The target was the bacterial hemin receptor.

Target sequence: MTPQQTELIQQSFAKVVPIADQAAVLFYDRLFEIAPDVKPMFHDADMAEQRRKLMETLGIVVTGLSRLETVLPAASALAKRHVGYGAKDEHYPIVGSALPWTLEKGLSEAWNPELADAWTTAYGTLSGYMISEAHGAQAAE

Starting nanobody, numbered sequentially along the chain: QVQLVESGGALVQPGGSLRLSCAASGFTLSGKVLRWYRQAPGKEREWVAGMMDFADYISYEDSVKGRFTISRDDARNTVYLQMNSLKPEDTAVYYCNVMDLEDYWGQGTQVTVSS

Computed backbone of the complex, before any changes:
Amino acid sequence: MTPQQTELIQQSFAKVVPIADQAAVLFYDRLFEIAPDVKPMFHDADMAEQRRKLMETLGIVVTGLSRLETVLPAASALAKRHVGYGAKDEHYPIVGSALPWTLEKGLSEAWNPELADAWTTAYGTLSGYMISEAHGAQAAE
Amino acid sequence: QVQLVESGGALVQPGGSLRLSCAASGFTLSGKVLRWYRQAPGKEREWVAGMMDFADYISYEDSVKGRFTISRDDARNTVYLQMNSLKPEDTAVYYCNVMDLEDYWGQGTQVTVSS
């Protein structure tokens, strides 16, 4: 992650915040379209709450990109909790496909290849870390 | 030690106003998601209002829009919920919540709206 990529992500996400709920609806619609098998994990979920949590979690991560080492302990805890929810390694690439698609639709004319690279790089780094931490937690016996 | 302490809950008449406070210790509010939830007797806890430090984003549950205002005072490390035009259905224990990928909860403060 370069400082320029961090700034691009933060500036673009600021444009998504005013339409946060709409963006979250697009994300979940896309997620369930490309991976219908994850939909049962949300069977009893309050989807309004899930949409809020998605956007809030993104906001925290985006804000913390300037000091990524400061968010890693919390990201580790989050990864370990997701194992308890039934999340699997294969779910992270699916999210990694749905999220940039959602941002492209939400940002429209502001979306470009540099921004796509920035978001893909950031998500790949975070998801790789979270997968590694989830495996570490499972091995504790 | 991270701690959130709510205060300001009271018995008020319909149409009245209250301001709830949530004093934080052990961390600062900067960069965090600030929320208020409430739980009426026999019901599940429900989200009421939230604000992010990012892009001055503030949102409210539909039934409280225009009546409640979430705010913060960074110098006092405190979150507020200003509640106006209170209705009997607003009766609940109100909980402060702060998130930075982990959730921190207060003990709650009772708000009762009754004639």

All structures and binding effects described here were computed, not measured.

## Variant 1: Y57E+L101Y

The starting nanobody was the first reference, the best design so far. Its Tyr57, in CDR2, rested against target Val17. Its Leu101, in CDR3, touched target Thr57, Ile60 and Ala74 and made a backbone hydrogen bond to Arg81. With Y57E+L101Y, predicted binding stayed about where it was, and the reference was kept.

Glu57 still met Val17, while Tyr101 retained only Ile60 and Ala74. Binder Phe54 exchanged target Gln10 and Phe13 for Gly59 and Thr63, and binder Met52 lost Val17. Gains and losses may have roughly cancelled.

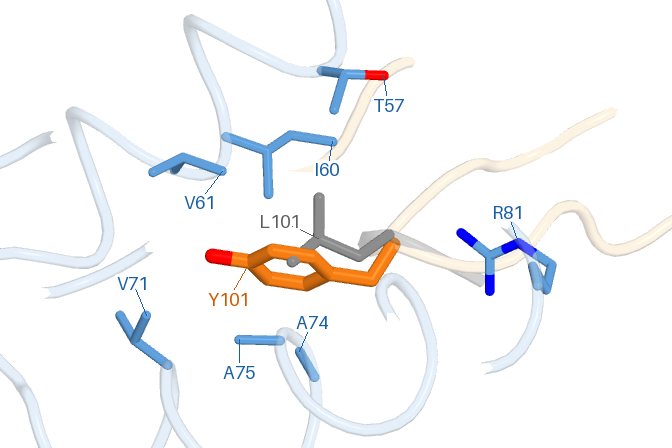
L101Y near target Thr57, Ile60, Ala74 and Arg81, with the old side chain gray, the new one orange and target residues blue. The close-ups each come from a single predicted structure, whose polar contacts are dashed; the text counts only contacts that most of the models share.

## Variant 2: M99N+L101R

Binder Met99 lay against target Glu56, Thr57 and Ile60, sharing the last two with Leu101. Carrying M99N+L101R, the binder formed a far weaker predicted interaction than the reference.

The variant could not be placed reliably on the target. Replacing two hydrophobic side chains with polar ones probably left Ile60 poorly covered, although neither change was tested alone.

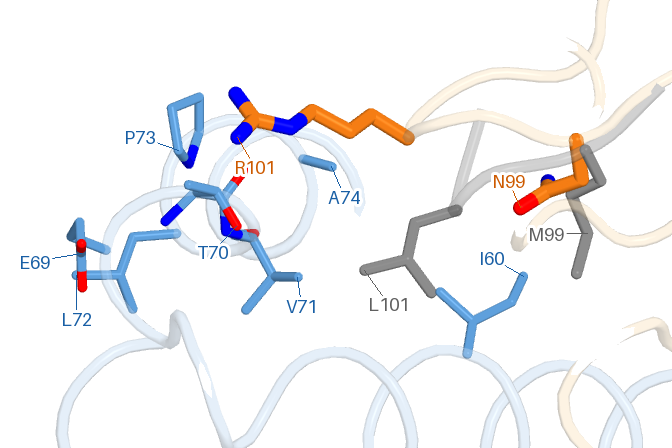
M99N+L101R laid onto the reference pose, near target Ile60, Val71 and Ala74.

## Variant 3: R35Y

Arg35, in the binder's CDR1, formed a salt bridge with target Glu56. Grafting R35Y onto the reference greatly loosened its predicted grip.

No dependable binding arrangement emerged. Tyrosine is neutral and cannot replace arginine's positive charge, so Glu56 was probably left without a counter-charge.

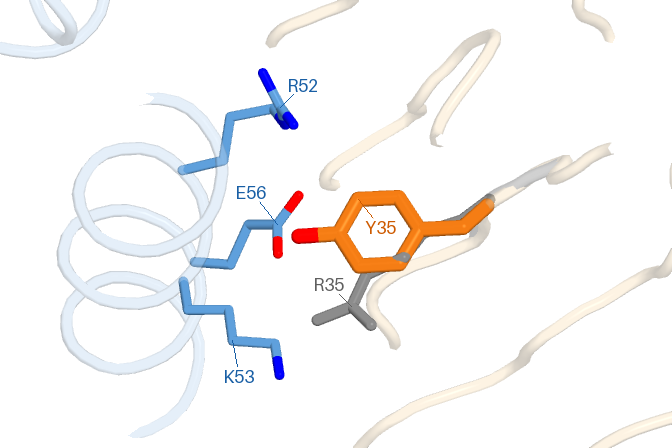
R35Y laid onto the reference pose, beside target Arg52, Lys53 and Glu56.

## Variant 4: F54Y

Binder Phe54, in CDR2, nestled among target Gln10, Phe13, Ala14, Val17 and Val62. With F54Y, predicted binding got worse.

The variant's position on the target was uncertain, so contacts could not explain the loss. Tyrosine adds only a hydroxyl, which can be costly in nonpolar surroundings unless it finds a hydrogen-bond partner.

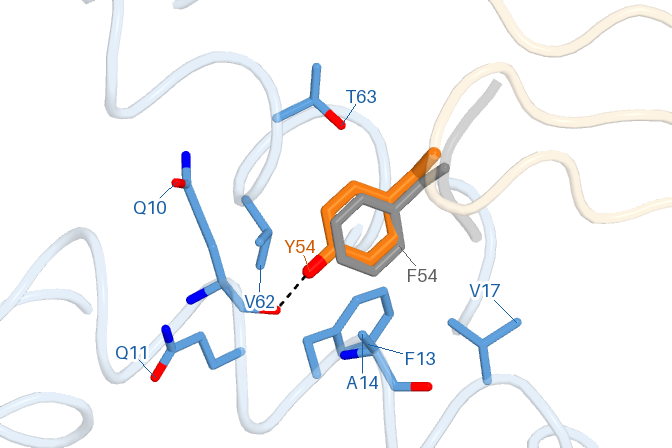
F54Y among target Gln10, Phe13, Ala14, Val17 and Val62.

## Variant 5: R35T+Y57L

These changes replaced binder Arg35, the partner of target Glu56, and binder Tyr57, which touched target Val17. The binder carrying R35T+Y57L was predicted to interact far more weakly than the reference.

Its docking was unresolved. Threonine is short and uncharged, so losing the salt bridge could have sufficed, as R35Y suggested. The effect of Leu57 could not be separated out.

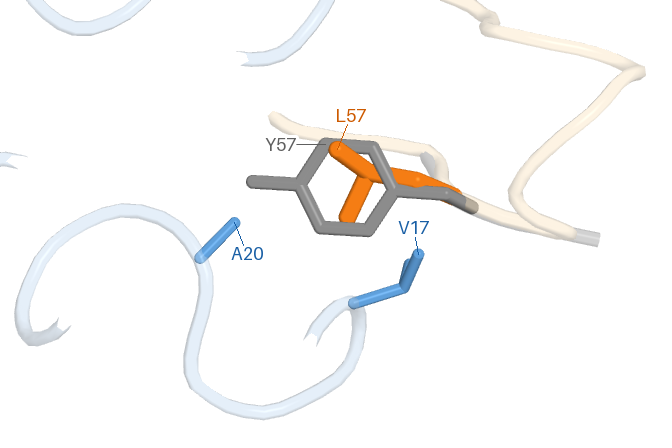
Y57L laid onto the reference pose, near target Val17 and Ala20.

## Variant 6: D100P

Binder Asp100, in CDR3, only grazed target Ile60 and Ala74. Introducing D100P sharply weakened the nanobody's predicted hold.

No trustworthy complex was obtained. Proline restricts the backbone and lacks an amide hydrogen, so it may have distorted the loop that presented Met99 and Leu101 to the target.

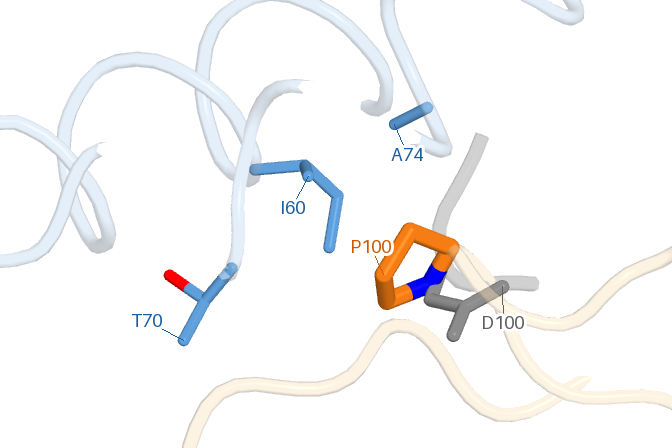
D100P near target Ile60, Thr70 and Ala74.

## Variant 7: D100E

D100E kept the charge of binder Asp100, at the fringe of target Ile60 and Ala74, but added one methylene group. Binding was predicted to get worse.

The binding mode was again uncertain. Charge alone was evidently insufficient, which suggested that aspartate's short reach mattered, perhaps for hydrogen bonds within its own loop.

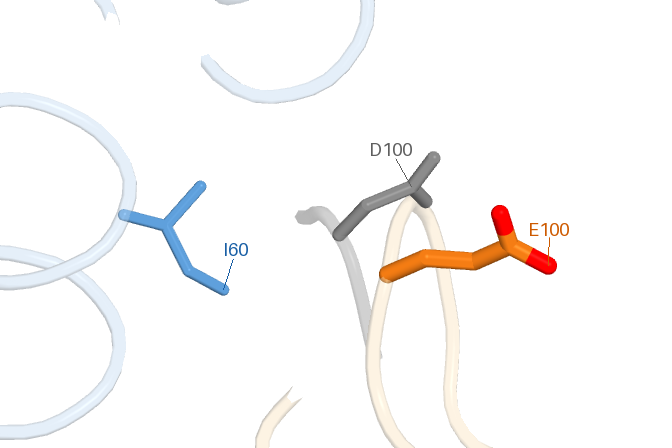
D100E beside target Ile60.

## Variant 8: D100V

D100V put a branched, nonpolar side chain where binder Asp100 skimmed target Ile60 and Ala74. The resulting interaction was computed to be far weaker than that of the reference.

Although valine might seem suited to such hydrophobic neighbours, the variant found no convincing placement. Asp100's sparse contacts did not explain this sensitivity, so a role in shaping CDR3 seemed more likely.

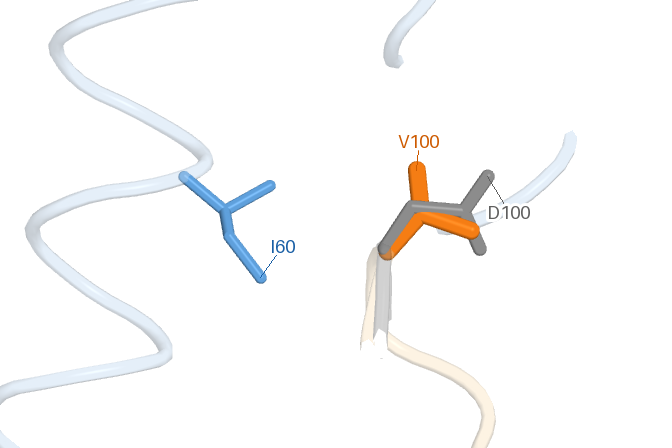
D100V beside target Ile60.

## Variant 9: M52I

Binder Met52, in CDR2, touched target Val17 and Glu56. Grafting M52I onto the reference loosened its modelled grip considerably.

No reliable arrangement was found. Both residues are hydrophobic, but methionine is slender and flexible, whereas isoleucine branches close to the backbone. That shape may have fitted poorly against the target's helices.

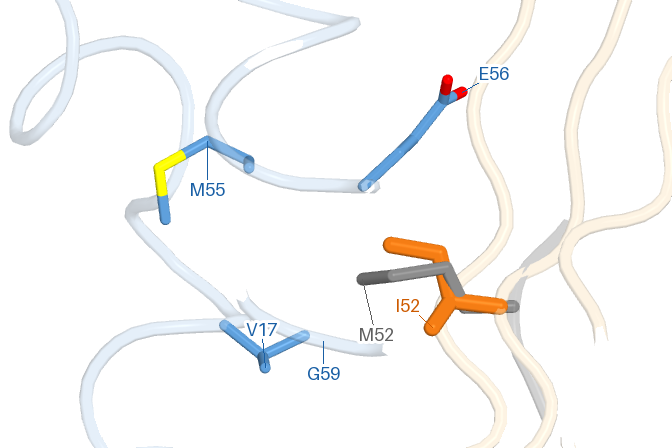
M52I near target Val17, Met55, Glu56 and Gly59.

## Variant 10: R35T+F54Y

This pair altered binder Arg35, which bridged to target Glu56, and binder Phe54, which occupied the patch around target Phe13 and Val17. With both changes, predicted binding got far worse.

The complex could not be modelled with confidence. The drop exceeded that of F54Y alone, consistent with an added cost for removing the charge opposite Glu56.

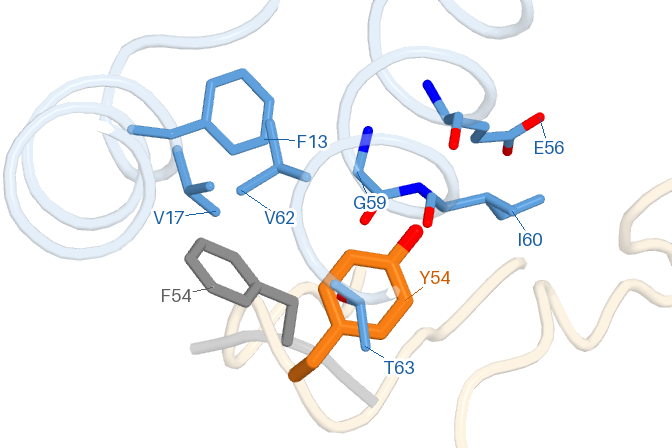
F54Y laid onto the reference pose, near target Phe13, Val17, Val62 and Thr63.

## Variant 11: G31D

Binder Gly31, in CDR1, made only marginal contact with target Ile60. Carrying G31D, the binder formed a stronger predicted interaction than the reference, and this variant became the new reference.

Asp31 reached target Thr63, while binder Met52 lost its contacts with Val17 and Glu56. A side chain where glycine had none probably extended the interface, and it may also have steadied the loop.

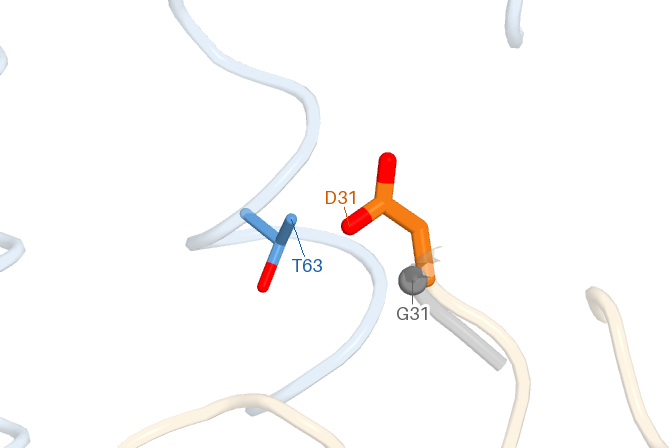
G31D beside target Thr63.

## Variant 12: L101F

In the new reference, binder Leu101 still touched target Thr57, Ile60 and Ala74, with its backbone hydrogen-bonded to Arg81. Adding L101F loosened the predicted grip.

Phe101 kept only Ala74. Tyr101 had also lost Thr57 and the hydrogen bond, though in a double variant with little net effect. Aromatic rings apparently sat less snugly here than leucine.

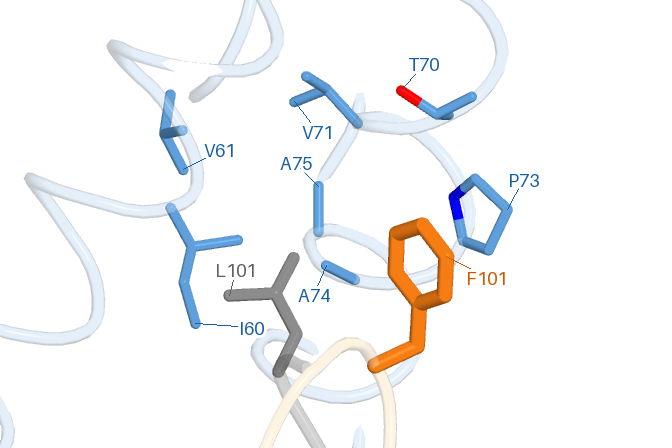
L101F near target Ile60, Val71, Ala74 and Ala75.

## Variant 13: D100N+D103M

Two CDR3 aspartates were replaced: Asp100, which brushed target Ile60 and Ala74, and Asp103, which lay just within reach of target Lys53. With D100N+D103M, predicted binding got much worse.

The variant had no well-defined position on the target. Asparagine keeps aspartate's size but not its charge, and methionine cannot pair electrostatically with lysine. Either change could have been responsible.

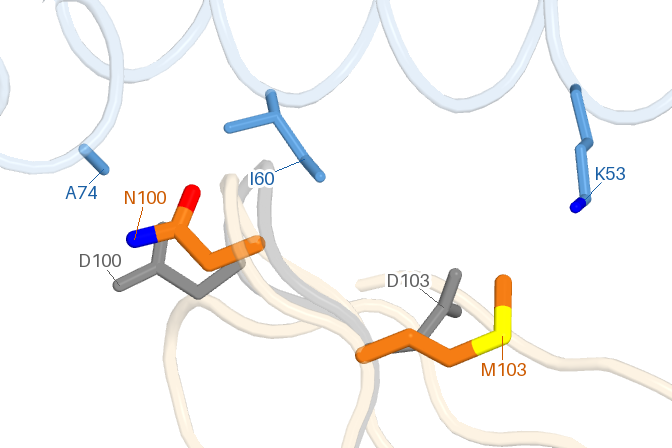
D100N+D103M laid onto the reference pose, near target Lys53, Ile60 and Ala74.

## Variant 14: Y57W

Binder Tyr57 touched only target Val17. Carrying Y57W, the binder was predicted to interact more strongly than the reference. The change joined G31D in a new reference.

Trp57 spread across target Phe13, Val17, Ala20, Met55 and Glu56, and binder Met52 gained Ile60. The larger indole ring probably covered a mostly hydrophobic surface that tyrosine, and glutamate in the first variant, had left largely unused.

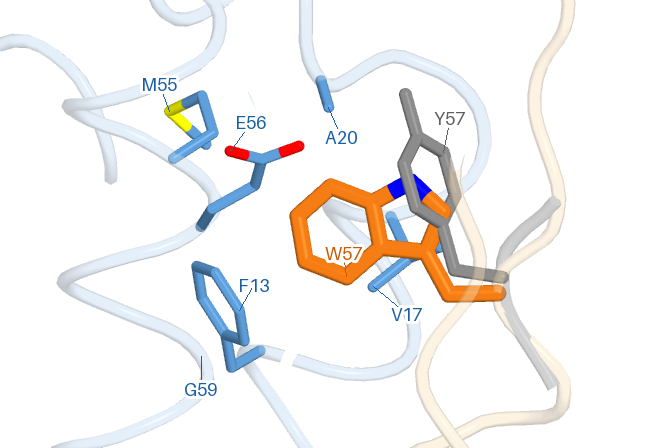
Y57W among target Phe13, Val17, Ala20, Met55 and Glu56.

## Variant 15: F54Y

Binder Phe54 still contacted target Gln10, Phe13, Ala14, Val17 and Val62, now in a design containing Asp31 and Trp57. Grafting F54Y onto this reference left its predicted grip essentially unchanged, and Phe54 was retained.

Tyr54 hydrogen-bonded to the backbone of target Gln10 and Ala14 and touched Phe13, Ala14, Val17 and Thr63, but not Val62. Binder Met52 gained Thr63 as Asp31 lost it. The hydrogen bonds may just have repaid the cost of burying a hydroxyl. Since the same change had been unfavorable earlier, its effect appeared to depend on the surrounding residues.

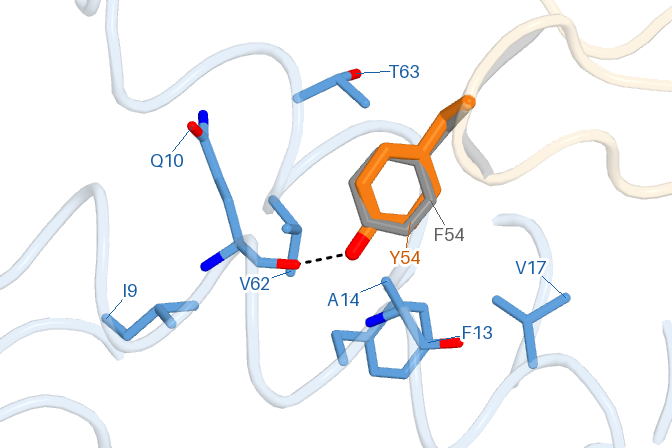
F54Y among target Gln10, Phe13, Ala14, Val17 and Thr63.

## Variant 16: D103E

In the current reference, binder Asp103 formed a salt bridge with target Lys53. With D103E, predicted binding remained about the same, and the change was not carried forward.

Glu103 preserved the bridge but came close to the like charge of target Glu49. Its extra length apparently offered no net advantage.

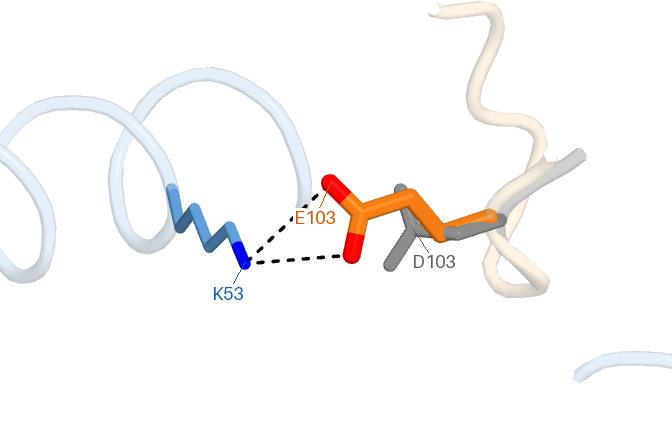
D103E beside target Lys53.

## Variant 17: V33F+M99W

Binder Val33, in CDR1, and Met99, in CDR3, both lay against target Glu56 and Ile60. Carrying V33F+M99W, the binder formed a stronger predicted interaction than the reference, and both changes were kept.

Phe33 touched only Glu56. Trp99 retained both contacts, added Lys53 and hydrogen-bonded to Thr57. Elsewhere, binder Met52 gained target Thr63, Phe54 lost Val62, and Trp57 lost Ala20. Tryptophan's broad face and hydrogen-bond donor plausibly suited this partly polar helix, but the gain could be credited only to the pair.

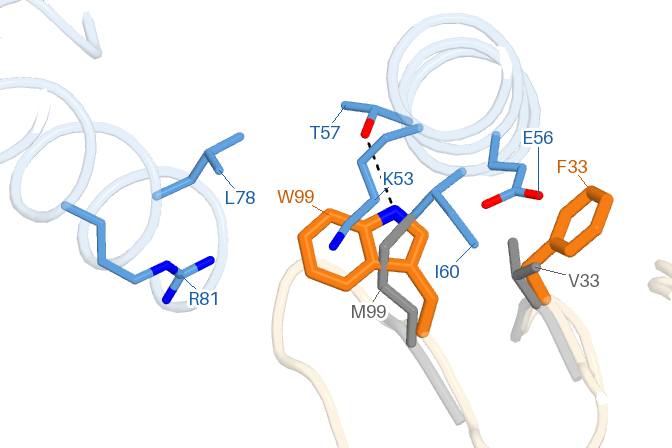
V33F+M99W near target Lys53, Glu56, Thr57 and Ile60.

## What the predictions favored

The best design overall carried G31D+V33F+Y57W+M99W. It was predicted to bind far better than the starting nanobody, with a confidently modelled interface.

Final sequence: QVQLVESGGALVQPGGSLRLSCAASGFTLSDKFLRWYRQAPGKEREWVAGMMDFADWISYEDSVKGRFTISRDDARNTVYLQMNSLKPEDTAVYYCNVWDLEDYWGQGTQVTVSS

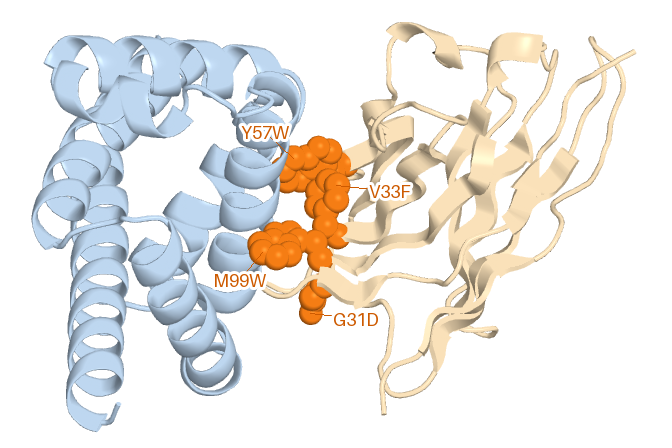
The final complex, with the target pale blue, the binder pale orange and side chains that differ from the start as orange spheres.

The predictions favored large nonpolar side chains against the target's helices. Binder Phe54 and Trp57 covered the patch around target Phe13 and Val17, assisted by Ala55. Flexible Met52, Trp99 and Leu101 gathered around target Ile60, with Phe33 against Glu56. Trp99 also hydrogen-bonded to Thr57, and the backbone of Leu101 to Arg81.

Complementary charges accompanied this packing. Binder Arg35 paired with target Glu56, despite lying near Lys53, and an acidic residue at binder position 103 paired with Lys53. Binder Asp31 touched Thr63 and, in the final complex, formed a salt bridge with Arg67. In the framework, Tyr37 hydrogen-bonded to target Glu49 and Trp47 rested on Arg52, although neither was varied.

The predictions argued against removing Arg35, putting isoleucine at position 52 or phenylalanine at 101, and making positions 99 and 101 polar together. Tyrosine at 54 was at best neutral. They also favored leaving Asp100 alone: it scarcely met the target, yet every variant that replaced it was predicted to bind more weakly.